# Editing a nanobody against an Actinomycetes helix-turn-helix protein

The target is a helix-turn-helix domain-containing protein from Actinomycetes: MDRMARVPSPIAALVGSRIVARRKELGISAAELSRRSGVSAANISFYENGRSLMNIGSLLRIASALEIDPSVLLDGVQLAVTEQQEYRG

The starting nanobody, numbered sequentially along its chain, is: QVQLQESGGGLVQAGGSLRLSCAASGSFREILLTDWDRQAPGKQRELVATINSGGDTYYADSVKGRFTISRDNAKNTVYLQMNSLKPEDTAVYYCNAIILLDDGSALLYWGQGTQVTVSS

Co-folded model of the target and the binder:
């Protein structure tokens, strides 16, 4: 758990960026994605903004609503690194 | 290697304005997500604003209507425009970002922080 603010996770942010990119490609709003997928608008926002990584059920619903194979949302996730950058200063 | 540098902090009178900048330097493909956080002395760090890869924005309730997050992709810089500043906005402001690197990996980067002091 983050000590104070919810720190975004690289894995969640990468998956979220795929959701945002595909949603905008289809020309649909986050609210419309919520309606299509049955996933709440609040959770869509958390996923798109890297705050939370969805469970597999939500991933499948979102991928179906975006008219893509779930593997598209996971492309490159194995390359995500959890290392923190050292400050240089 | 990628670095984030905040700038634009300082001392300002209540009701004034400041613009913070978070500039990313180095070699990378894309900034996927940028947050501005703040931490006042003796207080917990809090999320202030977010801009995601699609340009969608999110704000803490305490700053809605007064602060605006934006970005300039040509300069790899994210801004926080802070208007109608109050003494309660006094804090160290931090940017952090998830950046997609040329090899396809994504990493979280932080800046060192910039002090904002709002006098009454």

All structures and binding effects described here come from computation rather than measurement.

## Round 1: Tyr58→Asp

Q: Tyr58, in the binder's CDR2, makes no lasting contact with the target. What does a small, acidic aspartate do in its place?

A: Predicted affinity rises, and this variant becomes the current lead. Asp58 forms a salt bridge with the target's Arg3, so the gain may come from placing a negative charge near a basic part of the target.

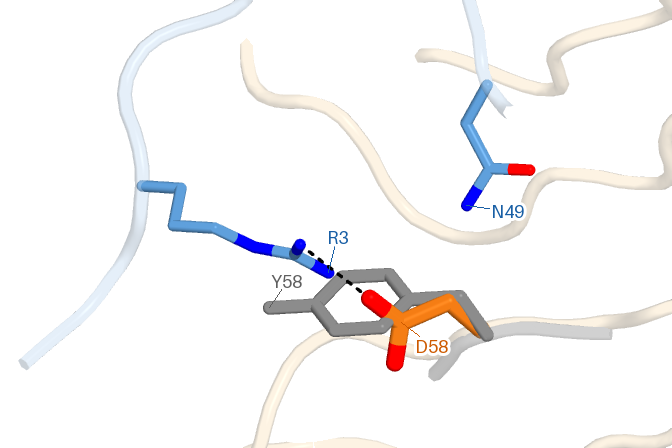
Tyr58→Asp near target Arg3 and Asn49, with the old side chain gray, the new one orange and target residues blue. These views use one predicted model apiece and draw its polar contacts as dashes; the text counts only contacts that most of the models share.

## Round 2: Leu107→Val

Q: Leu107 in CDR3 has no steady partner on the target. Does shortening it to valine matter?

A: Predicted binding is essentially unchanged, so Leu107 stays. Valine grazes the target's Pro10 and Glu83, while binder Leu47 and Ala106 settle against target Met1 and Pro10, respectively. These added contacts apparently contribute little.

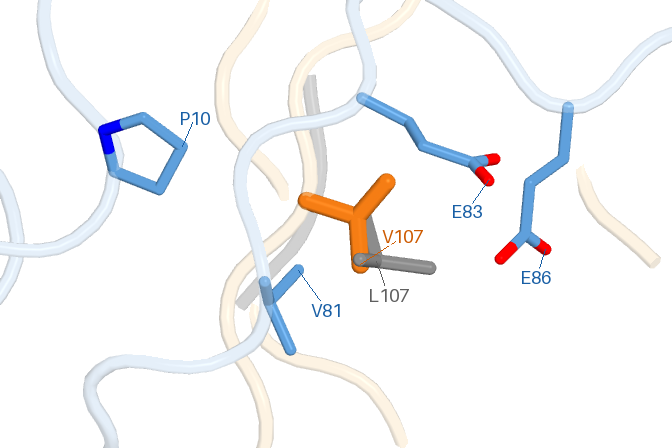
Leu107→Val with target Pro10, Val81, Glu83 and Glu86.

## Round 3: Asp58→Glu

Q: The current lead's Asp58 pairs with target Arg3. What if the same charge sits on a longer side chain?

A: The edit is predicted to be tolerated, without a clear gain, and Asp58 is kept. Glu58 trades the salt bridge for a hydrogen bond to target Ser45, suggesting that the particular pairing with Arg3 is replaceable.

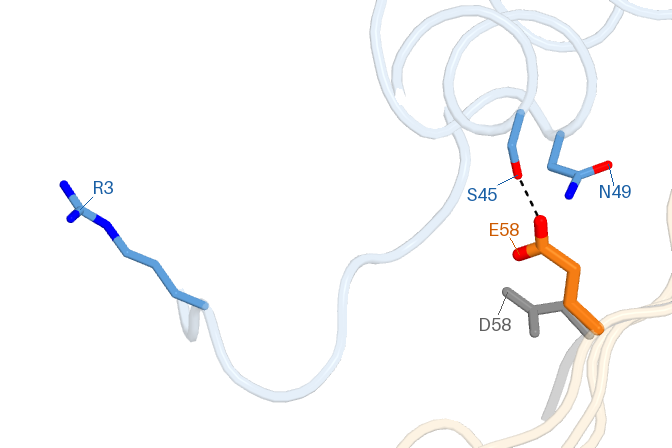
Asp58→Glu with target Arg3, Ser45 and Asn49.

## Round 4: Ile98→Leu

Q: Ile98 in CDR3 rests against the target's Pro8, Pro10 and Ala13, where a loop runs into a helix. How does its isomer leucine fare?

A: The predicted loss is large, and Ile98 stays. The variant cannot be placed on the target with confidence, leaving no contacts to interpret. Isoleucine branches closer to the backbone than leucine, and this surface may need that exact shape.

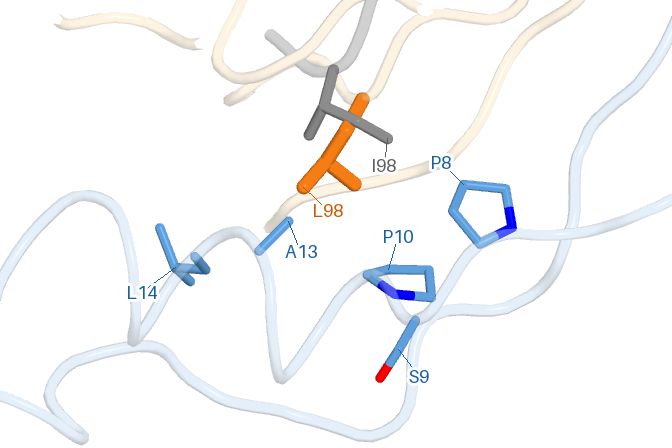
Ile98→Leu with target Pro8, Pro10, Ala13 and Leu14.

## Round 5: Ser53→Trp

Q: Ser53 in CDR2 only brushes Ser17 and Val20 on a target helix. What comes of putting tryptophan there?

A: The variant is predicted to bind more weakly and is set aside. Trp53 does lie against target Ser17, Val20 and Ala21, and binder Leu32 also reaches Ser17. The contacts do not explain the loss, though the bulky double ring may be awkward to accommodate.

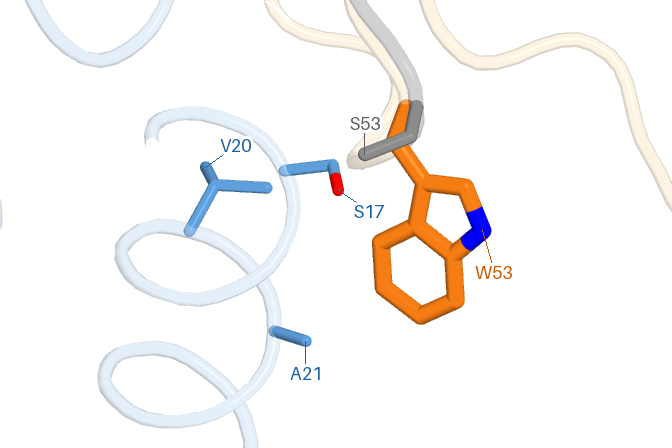
Ser53→Trp with target Ser17, Val20 and Ala21.

## Round 6: Asp35→Tyr

Q: Asp35 in CDR1 forms a salt bridge with Arg51 in a target loop. What follows when an uncharged aromatic replaces it?

A: Predicted affinity holds about level, and Asp35 remains. The binder shifts, with Tyr35 leaning on target Pro8. Target Arg51 loses its hydrogen bond to binder Thr50 but pairs with binder Asp58, which may compensate for the missing acid.

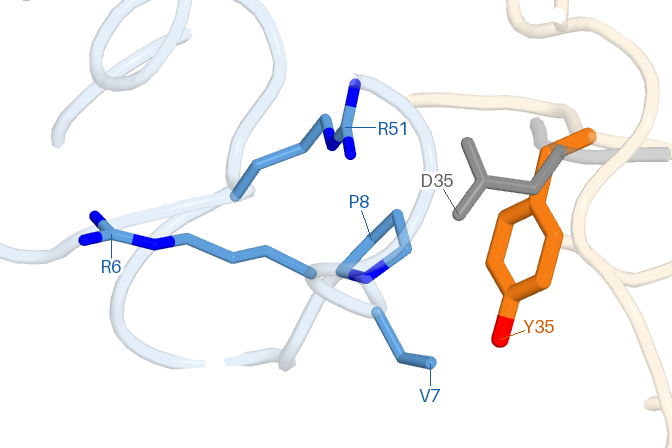
Asp35→Tyr with target Arg6, Val7, Pro8 and Arg51.

## Round 7: Gly54→Asp

Q: Gly54 in CDR2 hydrogen-bonds through its backbone to the target's Lys24. What is the effect of adding an acidic side chain near that lysine?

A: Predicted binding is sharply reduced, so glycine is retained. No reliable bound arrangement emerges. Opposite charges can attract, but there may be no room for a side chain here, or the loop may need backbone angles that favor glycine.

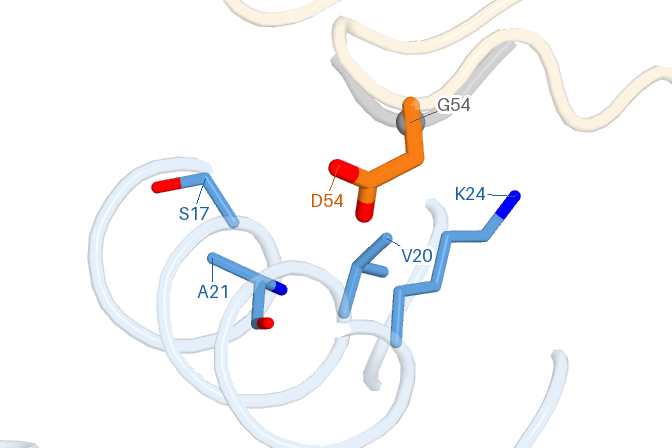
Gly54→Asp laid onto the earlier design's pose, with target Ser17, Val20, Ala21 and Lys24.

## Round 8: Ser53→Tyr

Q: The binder's Ser53 still makes only glancing contact with target Ser17 and Val20. How does tyrosine do at this position?

A: It brings a predicted gain and joins Asp58 in the current lead. Tyr53 lies against target Ser17 and Ala21, while binder Leu32 gains contact with target Ser17 and binder Thr50 with target Asn49. Since tryptophan covers similar ground yet loses, tyrosine's smaller ring probably fits this helix face more comfortably.

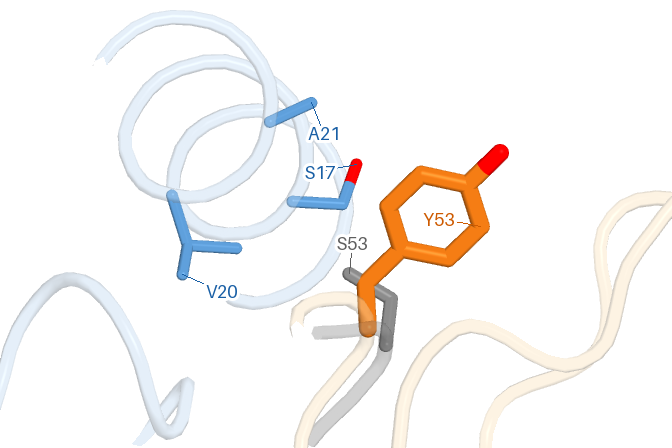
Ser53→Tyr with target Ser17, Val20 and Ala21.

## Round 9: Leu100→Gln

Q: Leu100 in CDR3 just reaches the target's Leu14. Does polar glutamine change the picture?

A: There is little change in predicted binding, and the current lead keeps Leu100. The binder repositions, bringing Gln100 against target Leu14 and easing binder Thr50 away from target Asn49. The contact gained and the contact lost may roughly cancel.

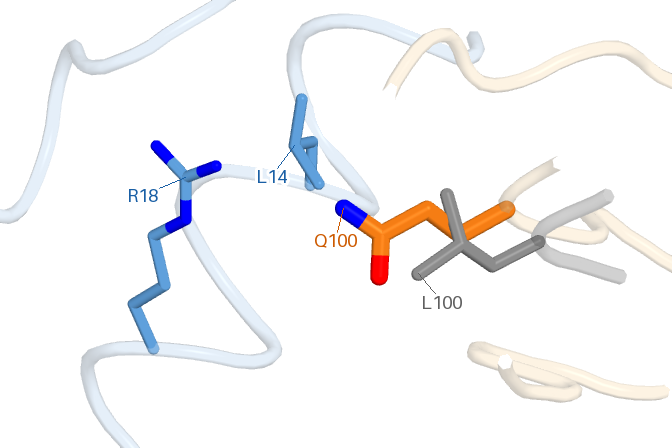
Leu100→Gln with target Leu14 and Arg18.

## Round 10: Gly54→Leu

Q: In the current lead, Gly54 lightly touches target Val20 and Lys24. What does a hydrophobic side chain do here?

A: Predicted affinity falls steeply, and Gly54 stays. The leucine variant has no dependable placement on the target. With acidic and hydrophobic replacements faring alike, the likely cause is tight space or backbone geometry, more than side-chain polarity.

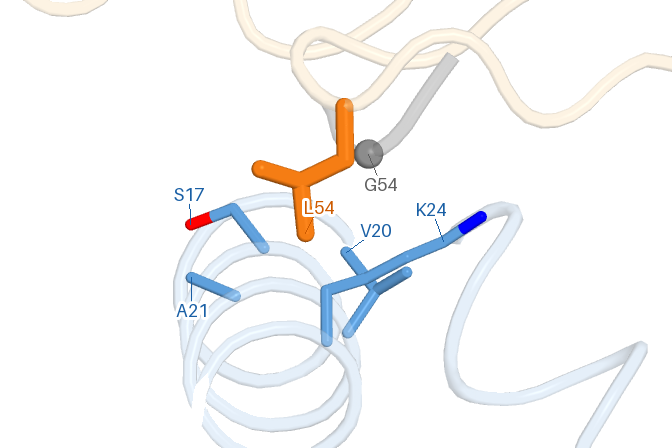
Gly54→Leu laid onto the earlier design's pose, with target Ser17, Val20, Ala21 and Lys24.

## Round 11: Ala106→Pro

Q: Ala106 in CDR3 skims the target's Pro10. What happens when it becomes a proline itself?

A: The variant is predicted to bind more tightly and takes over as the current lead. Pro106 nestles against target Pro10 and Leu14, and the binder's framework residue Leu47 meets target Ala5. Proline's ring offers nonpolar surface to this hydrophobic patch and may also hold CDR3 in a suitable shape.

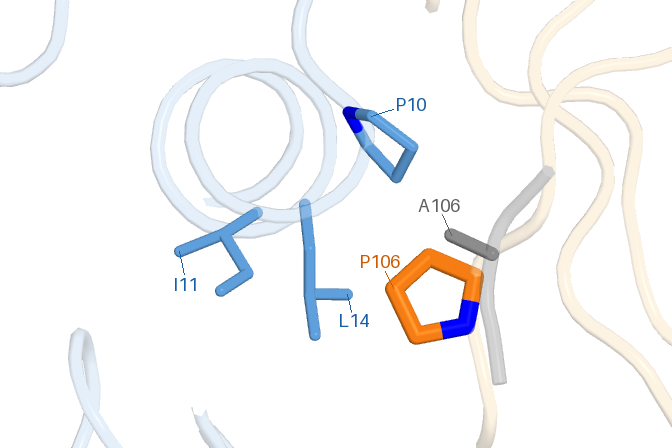
Ala106→Pro with target Pro10, Ile11 and Leu14.

## Round 12: Pro106→Val

Q: The binder's Pro106 now sits on target Pro10 and Leu14. How does valine, nonpolar and similar in size, compare?

A: Predicted binding is reduced, so proline is kept. Val106 touches the same target residues, although binder Leu47 parts from target Ala5. This suggests that proline's ring shape or backbone restraint matters beyond simply covering the patch.

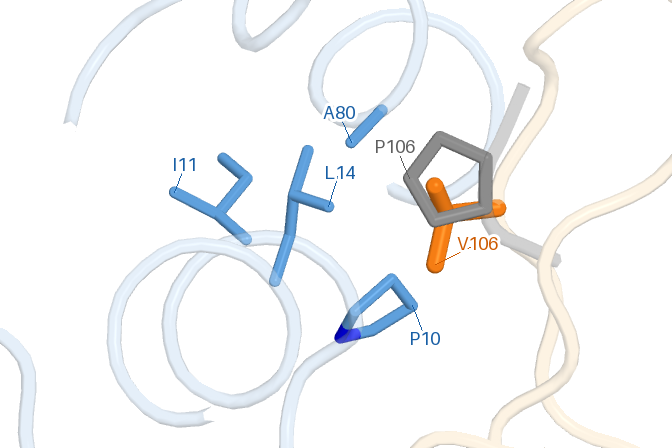
Pro106→Val with target Pro10, Ile11, Leu14 and Ala80.

## Round 13: Pro106→Asp

Q: What if the same binder proline, resting on target Pro10 and Leu14, gives way to aspartate?

A: The edit is predicted to be severely damaging and is dropped. No trustworthy model of the complex results. Aspartate removes the ring and would press a charge against nonpolar side chains, giving up water with no partner in return, which plausibly makes it costlier than valine.

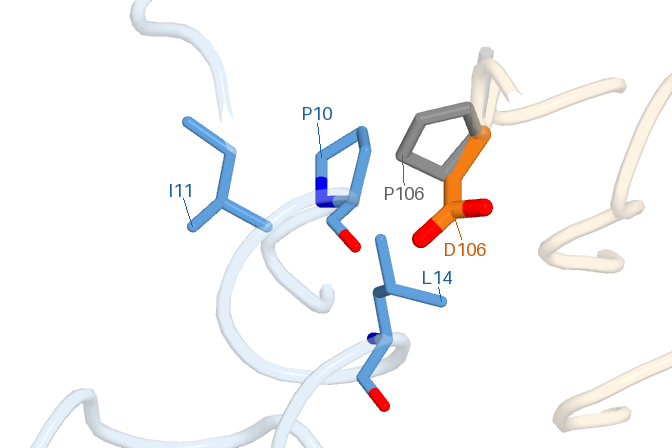
Pro106→Asp laid onto the earlier design's pose, with target Pro10, Ile11 and Leu14.

## Round 14: Leu107→Val

Q: With proline now beside it, the binder's Leu107 makes faint contact with target Pro10. What does valine do in this setting?

A: Predicted affinity is again about the same, and Leu107 remains. Val107 touches target Pro10 just as faintly, while binder Leu47 loses contact with target Ala5. Position 107 seems too peripheral for this small change to count.

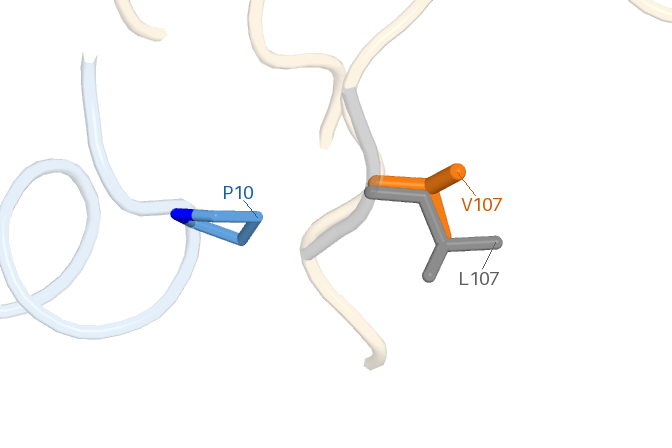
Leu107→Val with target Pro10.

## Round 15: Asp56→Gln

Q: Asp56 in CDR2 forms salt bridges with the target's Arg23 and Lys24, but also lies near its like-charged Glu48. How does neutral glutamine alter the balance?

A: The result is a predicted loss, so Asp56 stays. Gln56 hydrogen-bonds to target Arg23, but the salt bridges are gone. Binder Tyr53 gains contact with target Val20, while binder Leu47, Thr50 and Asn52 lose their packing against target Ala5, Asn49 and Val20, respectively. Attraction to the basic pair probably outweighs repulsion from Glu48.

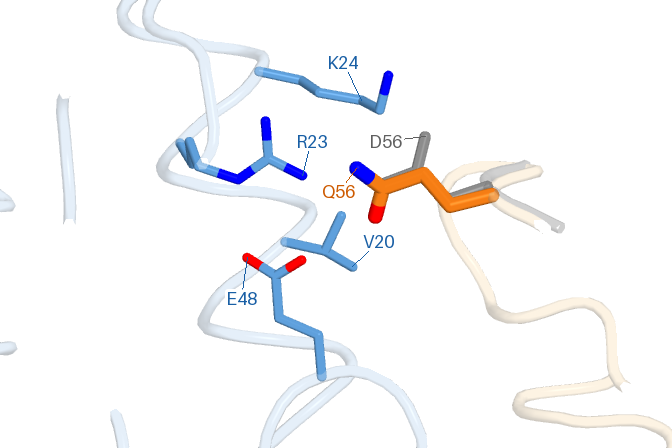
Asp56→Gln with target Val20, Arg23, Lys24 and Glu48.

## Round 16: Ser105→Arg

Q: Ser105 in CDR3 has no consistent contact with the target. What does a long, positively charged arginine do there?

A: It is predicted to be tolerated but no real improvement, and Ser105 is kept. Arg105 reaches target Leu79 and binder Pro106 meets target Ala80, while binder Leu47 and Thr50 lose their hold on target Ala5 and Asn49. The exchange appears roughly even.

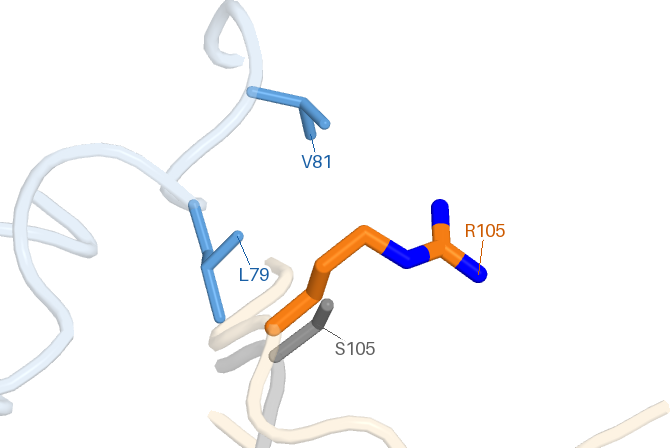
Ser105→Arg with target Leu79 and Val81.

## The design with Ser53→Tyr, Tyr58→Asp and Ala106→Pro

The best design overall carries these three edits: QVQLQESGGGLVQAGGSLRLSCAASGSFREILLTDWDRQAPGKQRELVATINYGGDTDYADSVKGRFTISRDNAKNTVYLQMNSLKPEDTAVYYCNAIILLDDGSPLLYWGQGTQVTVSS

It is predicted to bind far more tightly than the starting nanobody, and its interface is modelled with confidence.

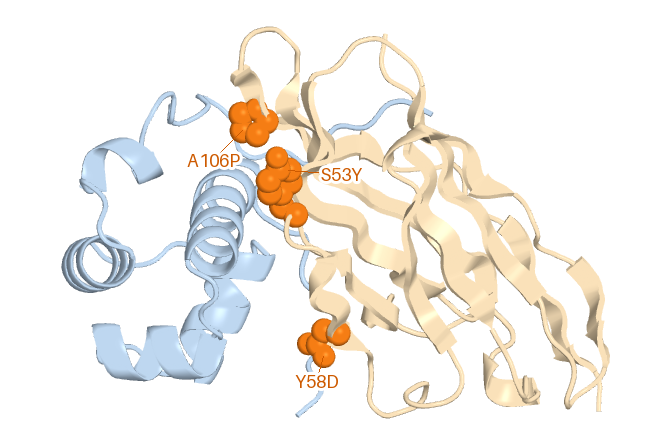
The whole final complex, with the target pale blue, the binder pale orange and the side chains from Ser53→Tyr, Tyr58→Asp and Ala106→Pro as orange spheres.

## What this target wants from a binder

The predictions favor precisely shaped nonpolar side chains over the target's Pro8, Pro10, Ala13 and Leu14. Binder Ile98 and Pro106 serve this patch better than the similar residues tried. Binder Leu32 and Leu33 also cover it, though no edit tests them.

Along the target helix from Ser17 to Lys24, they favor a CDR2 with tyrosine at 53, glycine at 54 and a negative charge at 56. Nearby, binder Asp35, Thr50 and Asn52 make polar contacts with the target's Asn49 and Arg51 region, although tyrosine is tolerated at 35. An acid is also favored at binder position 58, but its salt bridge to target Arg3 is absent from the final model, so the reason remains uncertain.

The predictions argue against a side chain at binder position 54, leucine at 98 and aspartate at 106, and less strongly against tryptophan at 53, valine at 106 and glutamine at 56. The edits tried at 100, 105 and 107 make little difference. On this target, extra contacts alone are a poor guide to predicted affinity, and shape and well-placed charge appear to matter more.